How does a helical protein grip the face of a β-sheet? Its side chains have to cover a broad patch of valines and aromatic rings while accommodating the charged and polar loops at the rim. That was the problem posed to a 65-residue minibinder by our target, a cupin type-2 domain-containing protein from an Alphaproteobacteria bacterium.

The target sequence: MADVGTKVIFEDDEVKVWNLIIDPGEASGMHTHGHNYFYYVVEGTNLEIHREDGTIDTVTMQPGDVVGGKEGSTHDAKNIGDTRFRNVLVEMKSS

The starting binder: MDEEMKEMIMELFRELMKEVFEKGLDEEELEKLKEEYEKKVENNPKLKKVFKVIFKVLRKIFKNQ

Backbone model:
Amino acid sequence: MADVGTKVIFEDDEVKVWNLIIDPGEASGMHTHGHNYFYYVVEGTNLEIHREDGTIDTVTMQPGDVVGGKEGSTHDAKNIGDTRFRNVLVEMKSS
Amino acid sequence: MDEEMKEMIMELFRELMKEVFEKGLDEEELEKLKEEYEKKVENNPKLKKVFKVIFKVLRKIFKNQ
Repeated sequence: MADVGTKVIFEDDEVKVWNLIIDPGEASGMHTHGHNYFYYVVEGTNLEIHREDGTIDTVTMQPGDVVGGKEGSTHDAKNIGDTRFRNVLVEMKSS
Repeated sequence: MDEEMKEMIMELFRELMKEVFEKGLDEEELEKLKEEYEKKVENNPKLKKVFKVIFKVLRKIFKNQ
């Protein structure tokens, strides 16, 4: 199971913050979020989201977009666009 | 966490990240932003806690610019 991000920016007992960076043609890898999270898109692309049940969705990410997600979500994000995807993802270590 | 609280957190996060990434703040401006948003959230204990966390994140992002 892959990590939810590429590089840890900051971590304490309340949060873990990542950059997720996906170059064109690459994917995050199938990953499960261990916490509720949200991220802000710094550099956008077209992502193809592959879920555990086999469903696939396409989403266009623009700089400034904010996405929220729930603990337990499992998916793989593939960059099917021509530009690098980069976000700042915050995992909330709420009890 | 209920859906209403989640929406408030996401909106606060979006607003703060937009200020940092669009405005290109210096350290003095970042502190002024902190004071402004502390006032906005002072009457909501859950948002106060989330704001402290979000601002820690902003400071780390700012230092890495």

Every structure and outcome here was predicted by computation, and none was tested at the bench. Each trial introduced mutations into the running best, beginning with a binder that laid helices 1 and 3 against the sheet.

## Trial 1

In the model, M10→F + F13→Y + K49→Q left the binder about as sticky as before, so the starting design stayed. The new phenylalanine reached the target's F38, and the tyrosine hydrogen-bonded to the backbone of its V88, while position 49 lost a glancing touch on its E14. Extra contacts brought no evident benefit.

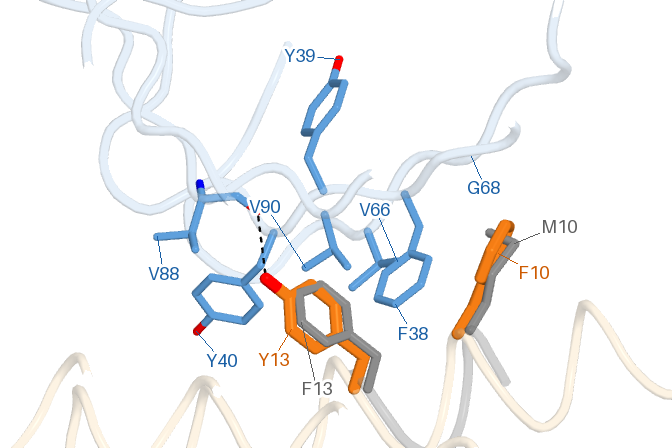
F13→Y and M10→F near target F38, Y40, V66 and V88, with old side chains gray, new ones orange and target residues blue. The close-ups each come from a single predicted structure, whose polar contacts are dashed; a bond that most other predictions lack is treated as absent in the text.

## Trial 2

The prediction was that K56→H weakened binding. The lysine had rested on the target's F10 and formed salt bridges with its D12 and E14. The variant could not be placed reliably, but histidine, shorter and mostly neutral, probably served those acids poorly.

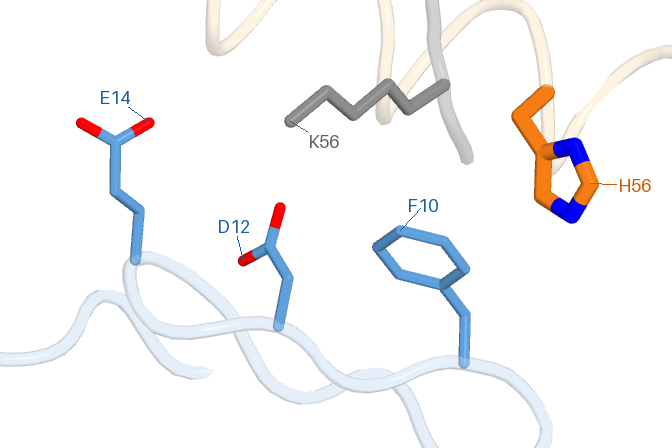
K56→H beside target F10, D12 and E14.

## Trial 3

All told, the F13→W + V57→F + K60→S variant was predicted to bind far more weakly, with no dependable bound structure. Binder F13 had nestled against target F38 and Y40, V57 against target V17 and V90, and K60 against target F10. Larger rings may have crowded the sheet, though no mutation could be singled out.

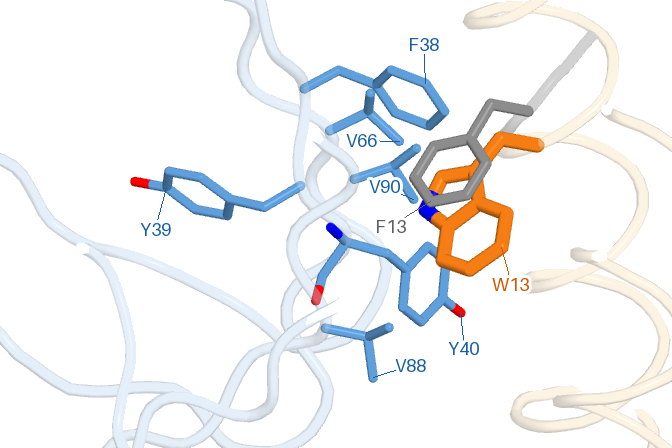
F13→W among target F38, Y40, V66 and V90.

## Trial 4

For the R14→K variant, the computed affinity improved, making it the running best. Both side chains lay on the target's V66, so the local contact explained little. The binder shifted, however: its M1 gained backbone hydrogen bonds with target K93 and S95, while its M10 and F13 gave up some packing. That new anchor may have outweighed the losses.

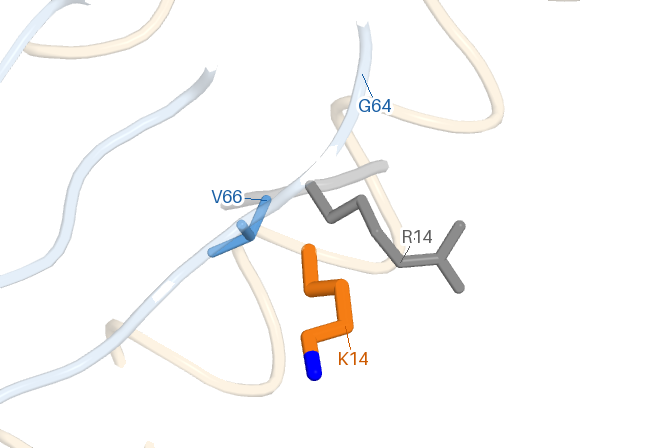
R14→K beside target G64 and V66.

## Trial 5

Relative to the running best, M17→L + I61→V + N64→A strengthened the modelled association, and all three were kept. Positions 17 and 61 still met the target's Y40, while alanine lost target I9 but retained the backbone hydrogen bond to R86. Binder Q65 also gained a hydrogen bond to target Y40. Perhaps the more compact side chains let the helices settle better.

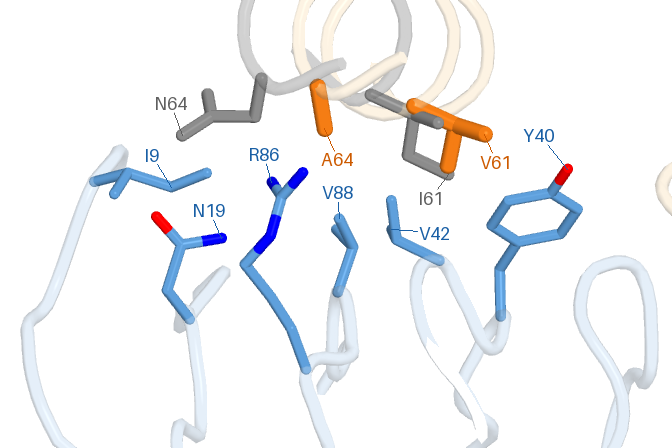
N64→A and I61→V near target I9, Y40, R86 and V88.

## Trial 6

The binder bearing F13→V + L17→I was expected to stick far worse than the running best, and its placement was uncertain. The original pair had covered the target's F38, V66 and Y40. Losing the ring presumably left a gap, and both replacements were β-branched, a shape less comfortable in helices.

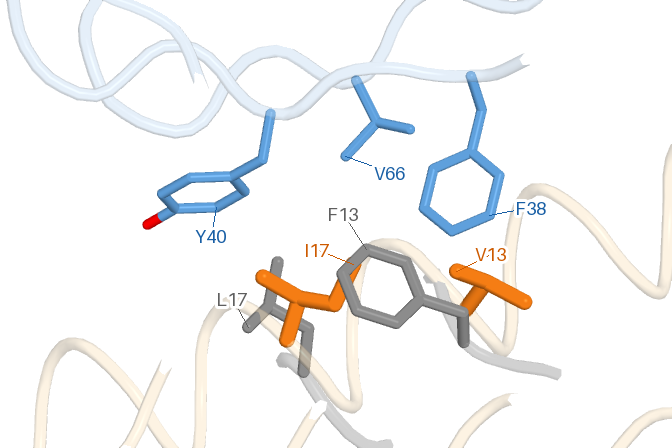
L17→I and F13→V against target F38, Y40 and V66.

## Trial 7

In the model, K6→L rendered the binder far less sticky, with no trustworthy docking arrangement. Lysine had lain along the target's N36 and M92 and hydrogen-bonded to its S94. Leucine offered hydrocarbon but neither the reach nor the polar tip, which likely explained the loss.

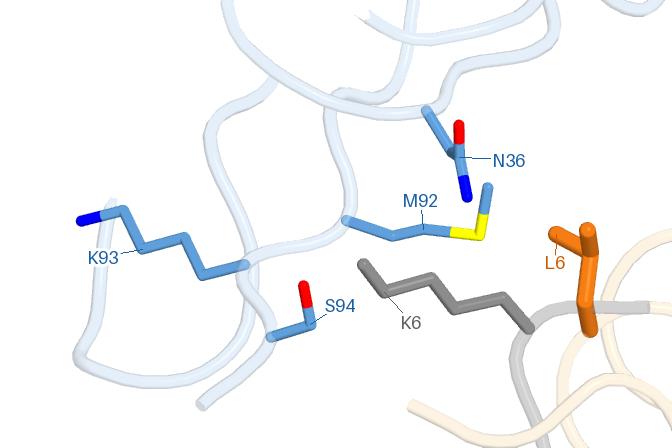
K6→L beside target N36, M92 and S94.

## Trial 8

The prediction was that E7→A + A64→W greatly weakened binding. Alanine could not keep the salt bridge from binder E7 to target K70, and tryptophan put a bulky ring where the binder's backbone met target R86. Either might have been responsible, and no clear complex emerged to decide it.

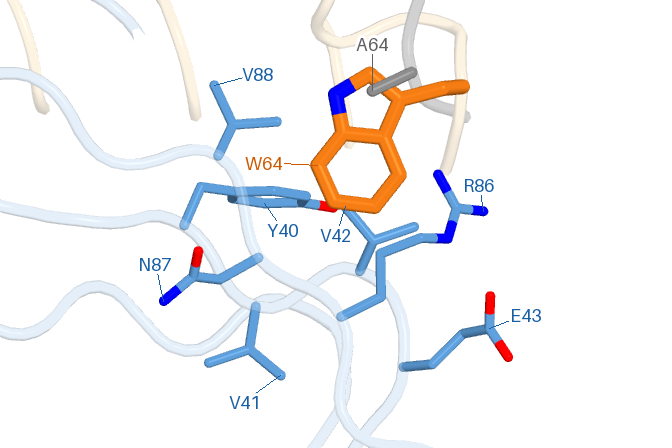
A64→W, overlaid on the earlier design's pose, near target Y40, V42, R86 and V88.

## Trial 9

Overall, the K6→L + V53→I variant was computed to bind far more weakly, without a settled position. Binder V53 had touched the target's E14. Since K6→L had been so damaging alone, this result said little about the isoleucine.

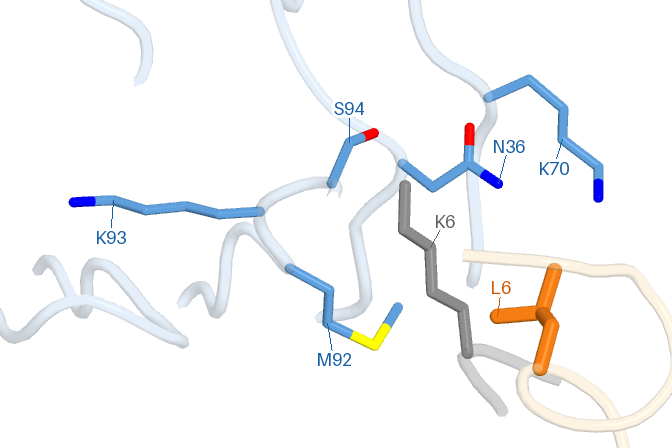
K6→L, overlaid on the earlier design's pose, near target N36, M92 and S94.

## Trial 10

For the K49→R + V57→W + A64→H variant, predicted affinity declined steeply, and the binding geometry was unresolved. The old residues had met the target at E14, at F38 and V90, and at R86, respectively. Every replacement was larger, so crowding seemed plausible, although its source remained open.

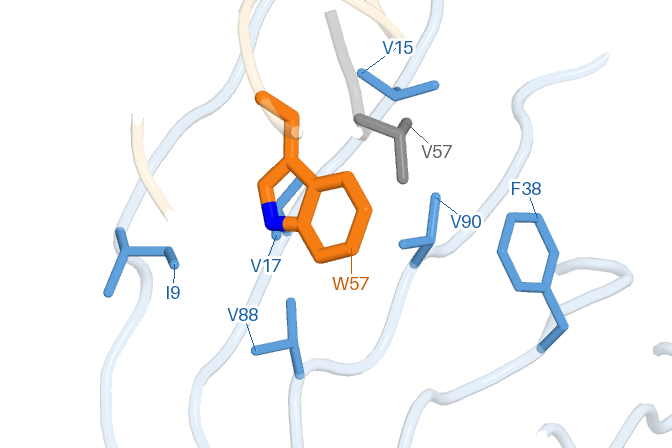
V57→W, overlaid on the earlier design's pose, near target V17, F38 and V90.

## Trial 11

Against the running best, I9→V + M10→F + V61→I sharply weakened the modelled association, leaving no reliable structure. Binder I9 and M10 had shared the target's F38, while V61 sat on its Y40 and V88. All three stayed hydrophobic, suggesting that shape mattered as well as greasiness.

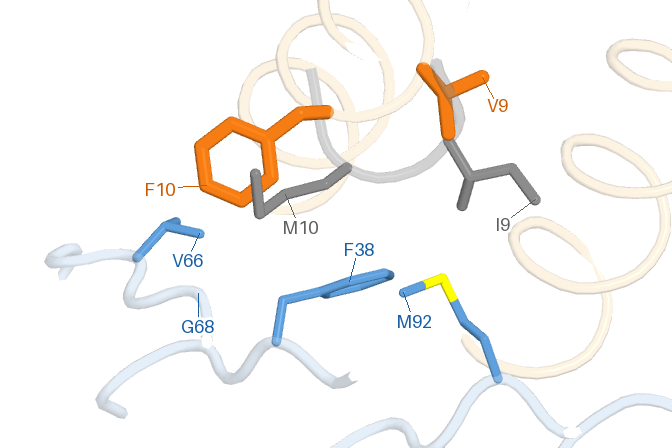
M10→F and I9→V near target F38, V66 and M92.

## Trial 12

The binder bearing K14→R + F21→M + K56→L was expected to stick far worse, and could not be positioned with confidence. It undid the change from trial 4, took a ring off the target's Y40, and removed the charge facing its D12 and E14. Each could have contributed.

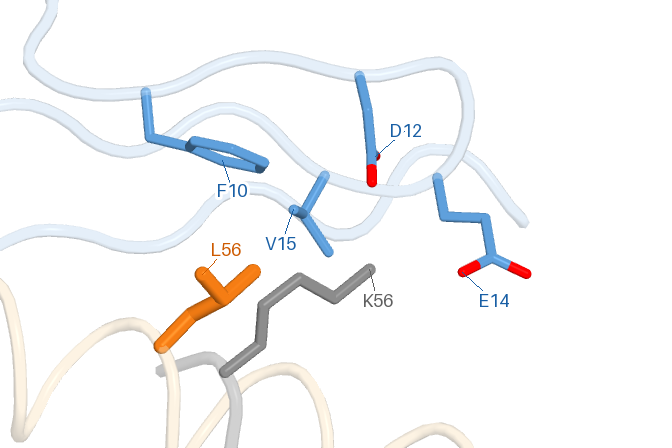
K56→L beside target F10, D12 and E14.

## Trial 13

In the model, I54→L + K60→H + F62→L made the binder stickier, and it became the running best. Histidine leaned on the target's F10 as lysine had, and neither leucine steadily touched the target. Binder A64 gained packing against target V88, perhaps through an adjustment within the helical bundle, but the contacts offered no firm explanation.

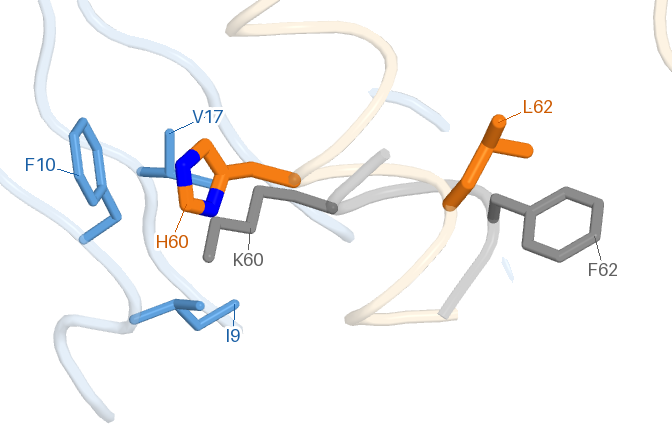
K60→H and F62→L with target I9, F10 and V17.

## Trial 14

The prediction was that F13→D severely weakened binding. Phenylalanine had spanned the target's F38, Y40 and V66, whereas aspartate reached only F38. The likely costs were lost packing and a negative charge stranded against a nonpolar surface.

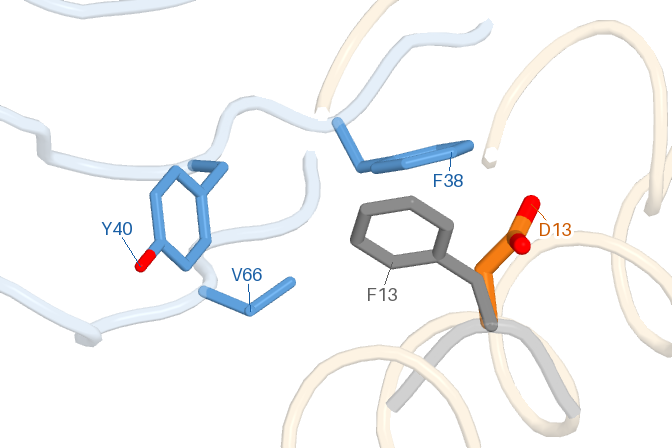
F13→D against target F38, Y40 and V66.

## Trial 15

All told, the E4→A + K6→L variant was computed to bind far more weakly. Position 4 made no lasting contact either way. Leucine only grazed the target's M92, the contacts with its N36 and S94 vanished, and the binder shifted, supporting our reading of trial 7.

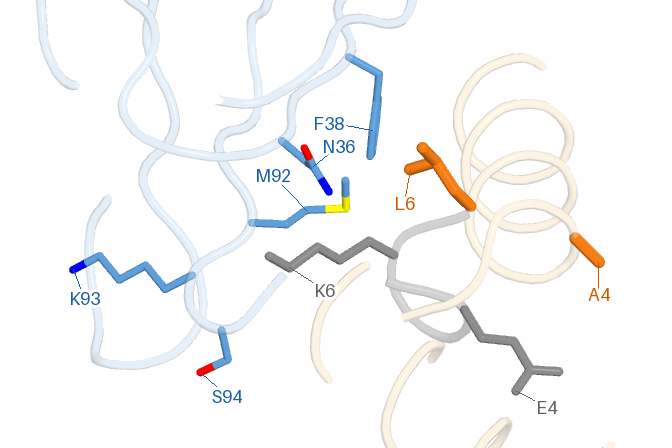
K6→L and E4→A with target N36, M92 and S94.

## Trial 16

For the H60→K variant, predicted affinity held roughly steady, so histidine stayed. Either residue rested on the target's F10. This reversal suggested that the gain in trial 13 owed more to one or both leucines.

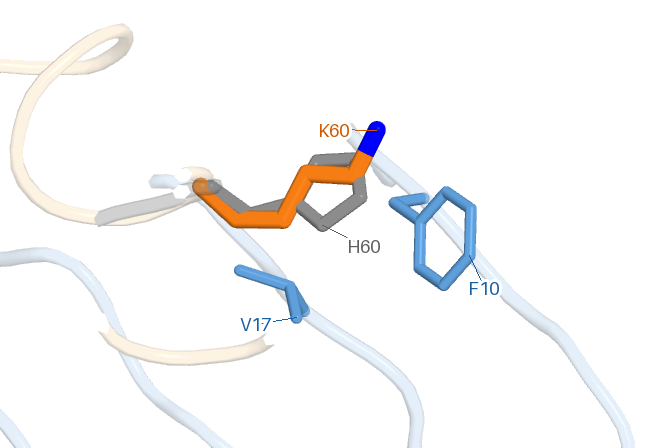
H60→K beside target F10 and V17.

## Trial 17

Relative to the running best, M1→Q + I9→M + M10→F greatly weakened the modelled association. The phenylalanine spread onto the target's V66, V67 and G68, but the binder moved. Its first residue let go of target M92 and K93, and its E3 and K6 lost target N36. More packing on the sheet apparently could not repay losses at the rim.

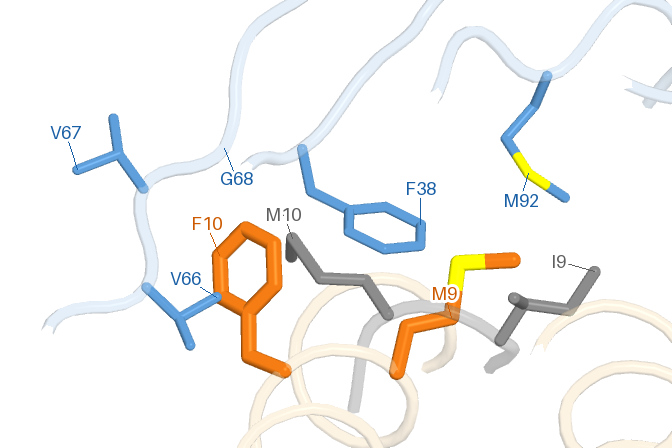
M10→F and I9→M near target F38, V66, G68 and M92.

## Trial 18

The binder bearing F51→V + V53→I was expected to stick better than the running best, and replaced it. Position 51 had no steady target partner, and position 53 still touched the target's E14. Elsewhere, binder L17 gained target V66 while binder V57 lost target F38. Subtle repacking was possible, but neither mutation could be credited alone.

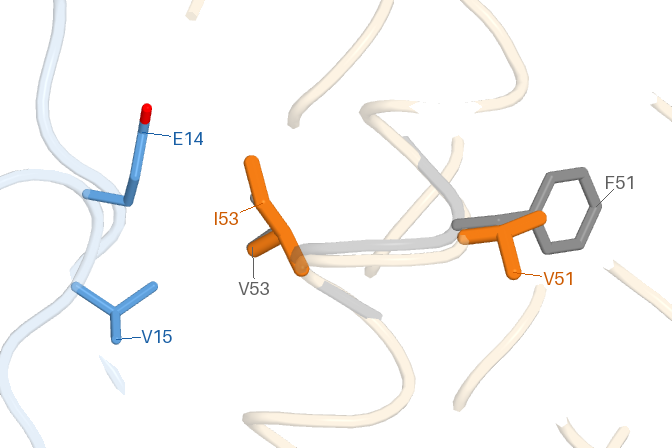
V53→I and F51→V with target E14 and V15.

## Trial 19

In the model, E19→L left the binder less sticky. Neither residue held any regular contact with the target, yet binder L17 slipped off target V66. The effect was presumably indirect, and the mutation was dropped.

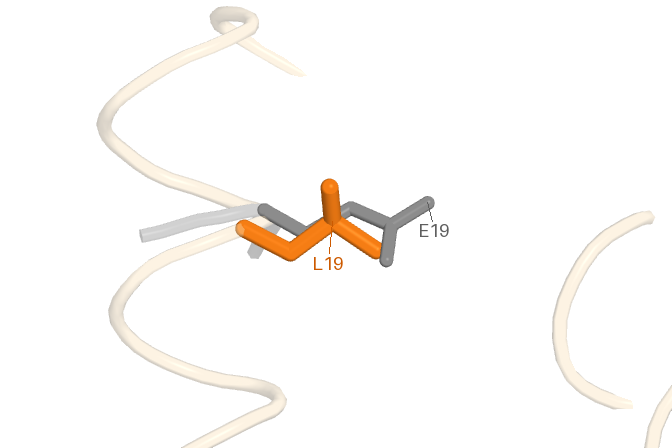
E19→L, with no target residue close enough to be drawn.

## What the predictions favored

The overall best came from trial 18 and was predicted to bind far better than the start, with a confidently modelled interface. It carried R14→K + M17→L + F51→V + V53→I + I54→L + K60→H + I61→V + F62→L + N64→A.

Its sequence: MDEEMKEMIMELFKELLKEVFEKGLDEEELEKLKEEYEKKVENNPKLKKVVKILFKVLRHVLKAQ

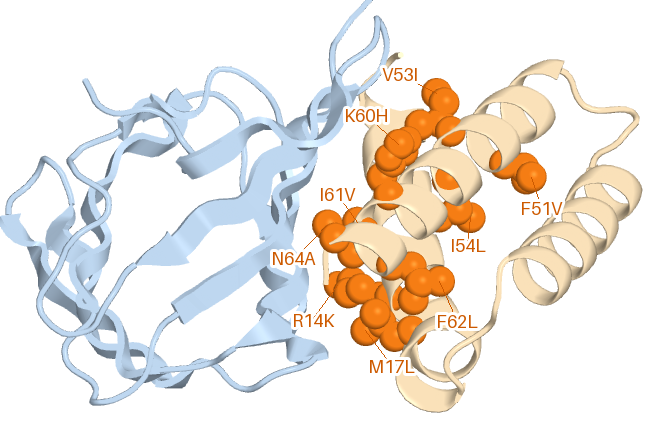
The final complex, with the target pale blue, the binder pale orange and side chains that differ from the start as orange spheres.

So what did this target want? On the sheet, the predictions favored a fitted hydrophobic surface. Helix 1 supplied a phenylalanine-sized ring at 13, flanked by I9, M10, L17 and F21, over the target's F38, Y40 and V66, with lysine preferred to arginine at 14. Helix 3 supplied compact residues at 57, 61 and 64 over the target's V88 and V90.

At the rim, they favored specific polar partners: binder K6 for target S94, E7 for target K70, K56 for the acidic loop around target D12, and the binder's N-terminal backbone for target K93 and S95. Position 60 accepted histidine or lysine.

They disfavored aspartate at 13, leucine at 6 or 19, histidine at 56 and, on evidence from combined mutations only, large rings at 57 or 64. Above all, the predictions favored covering the sheet while keeping hold of its edges.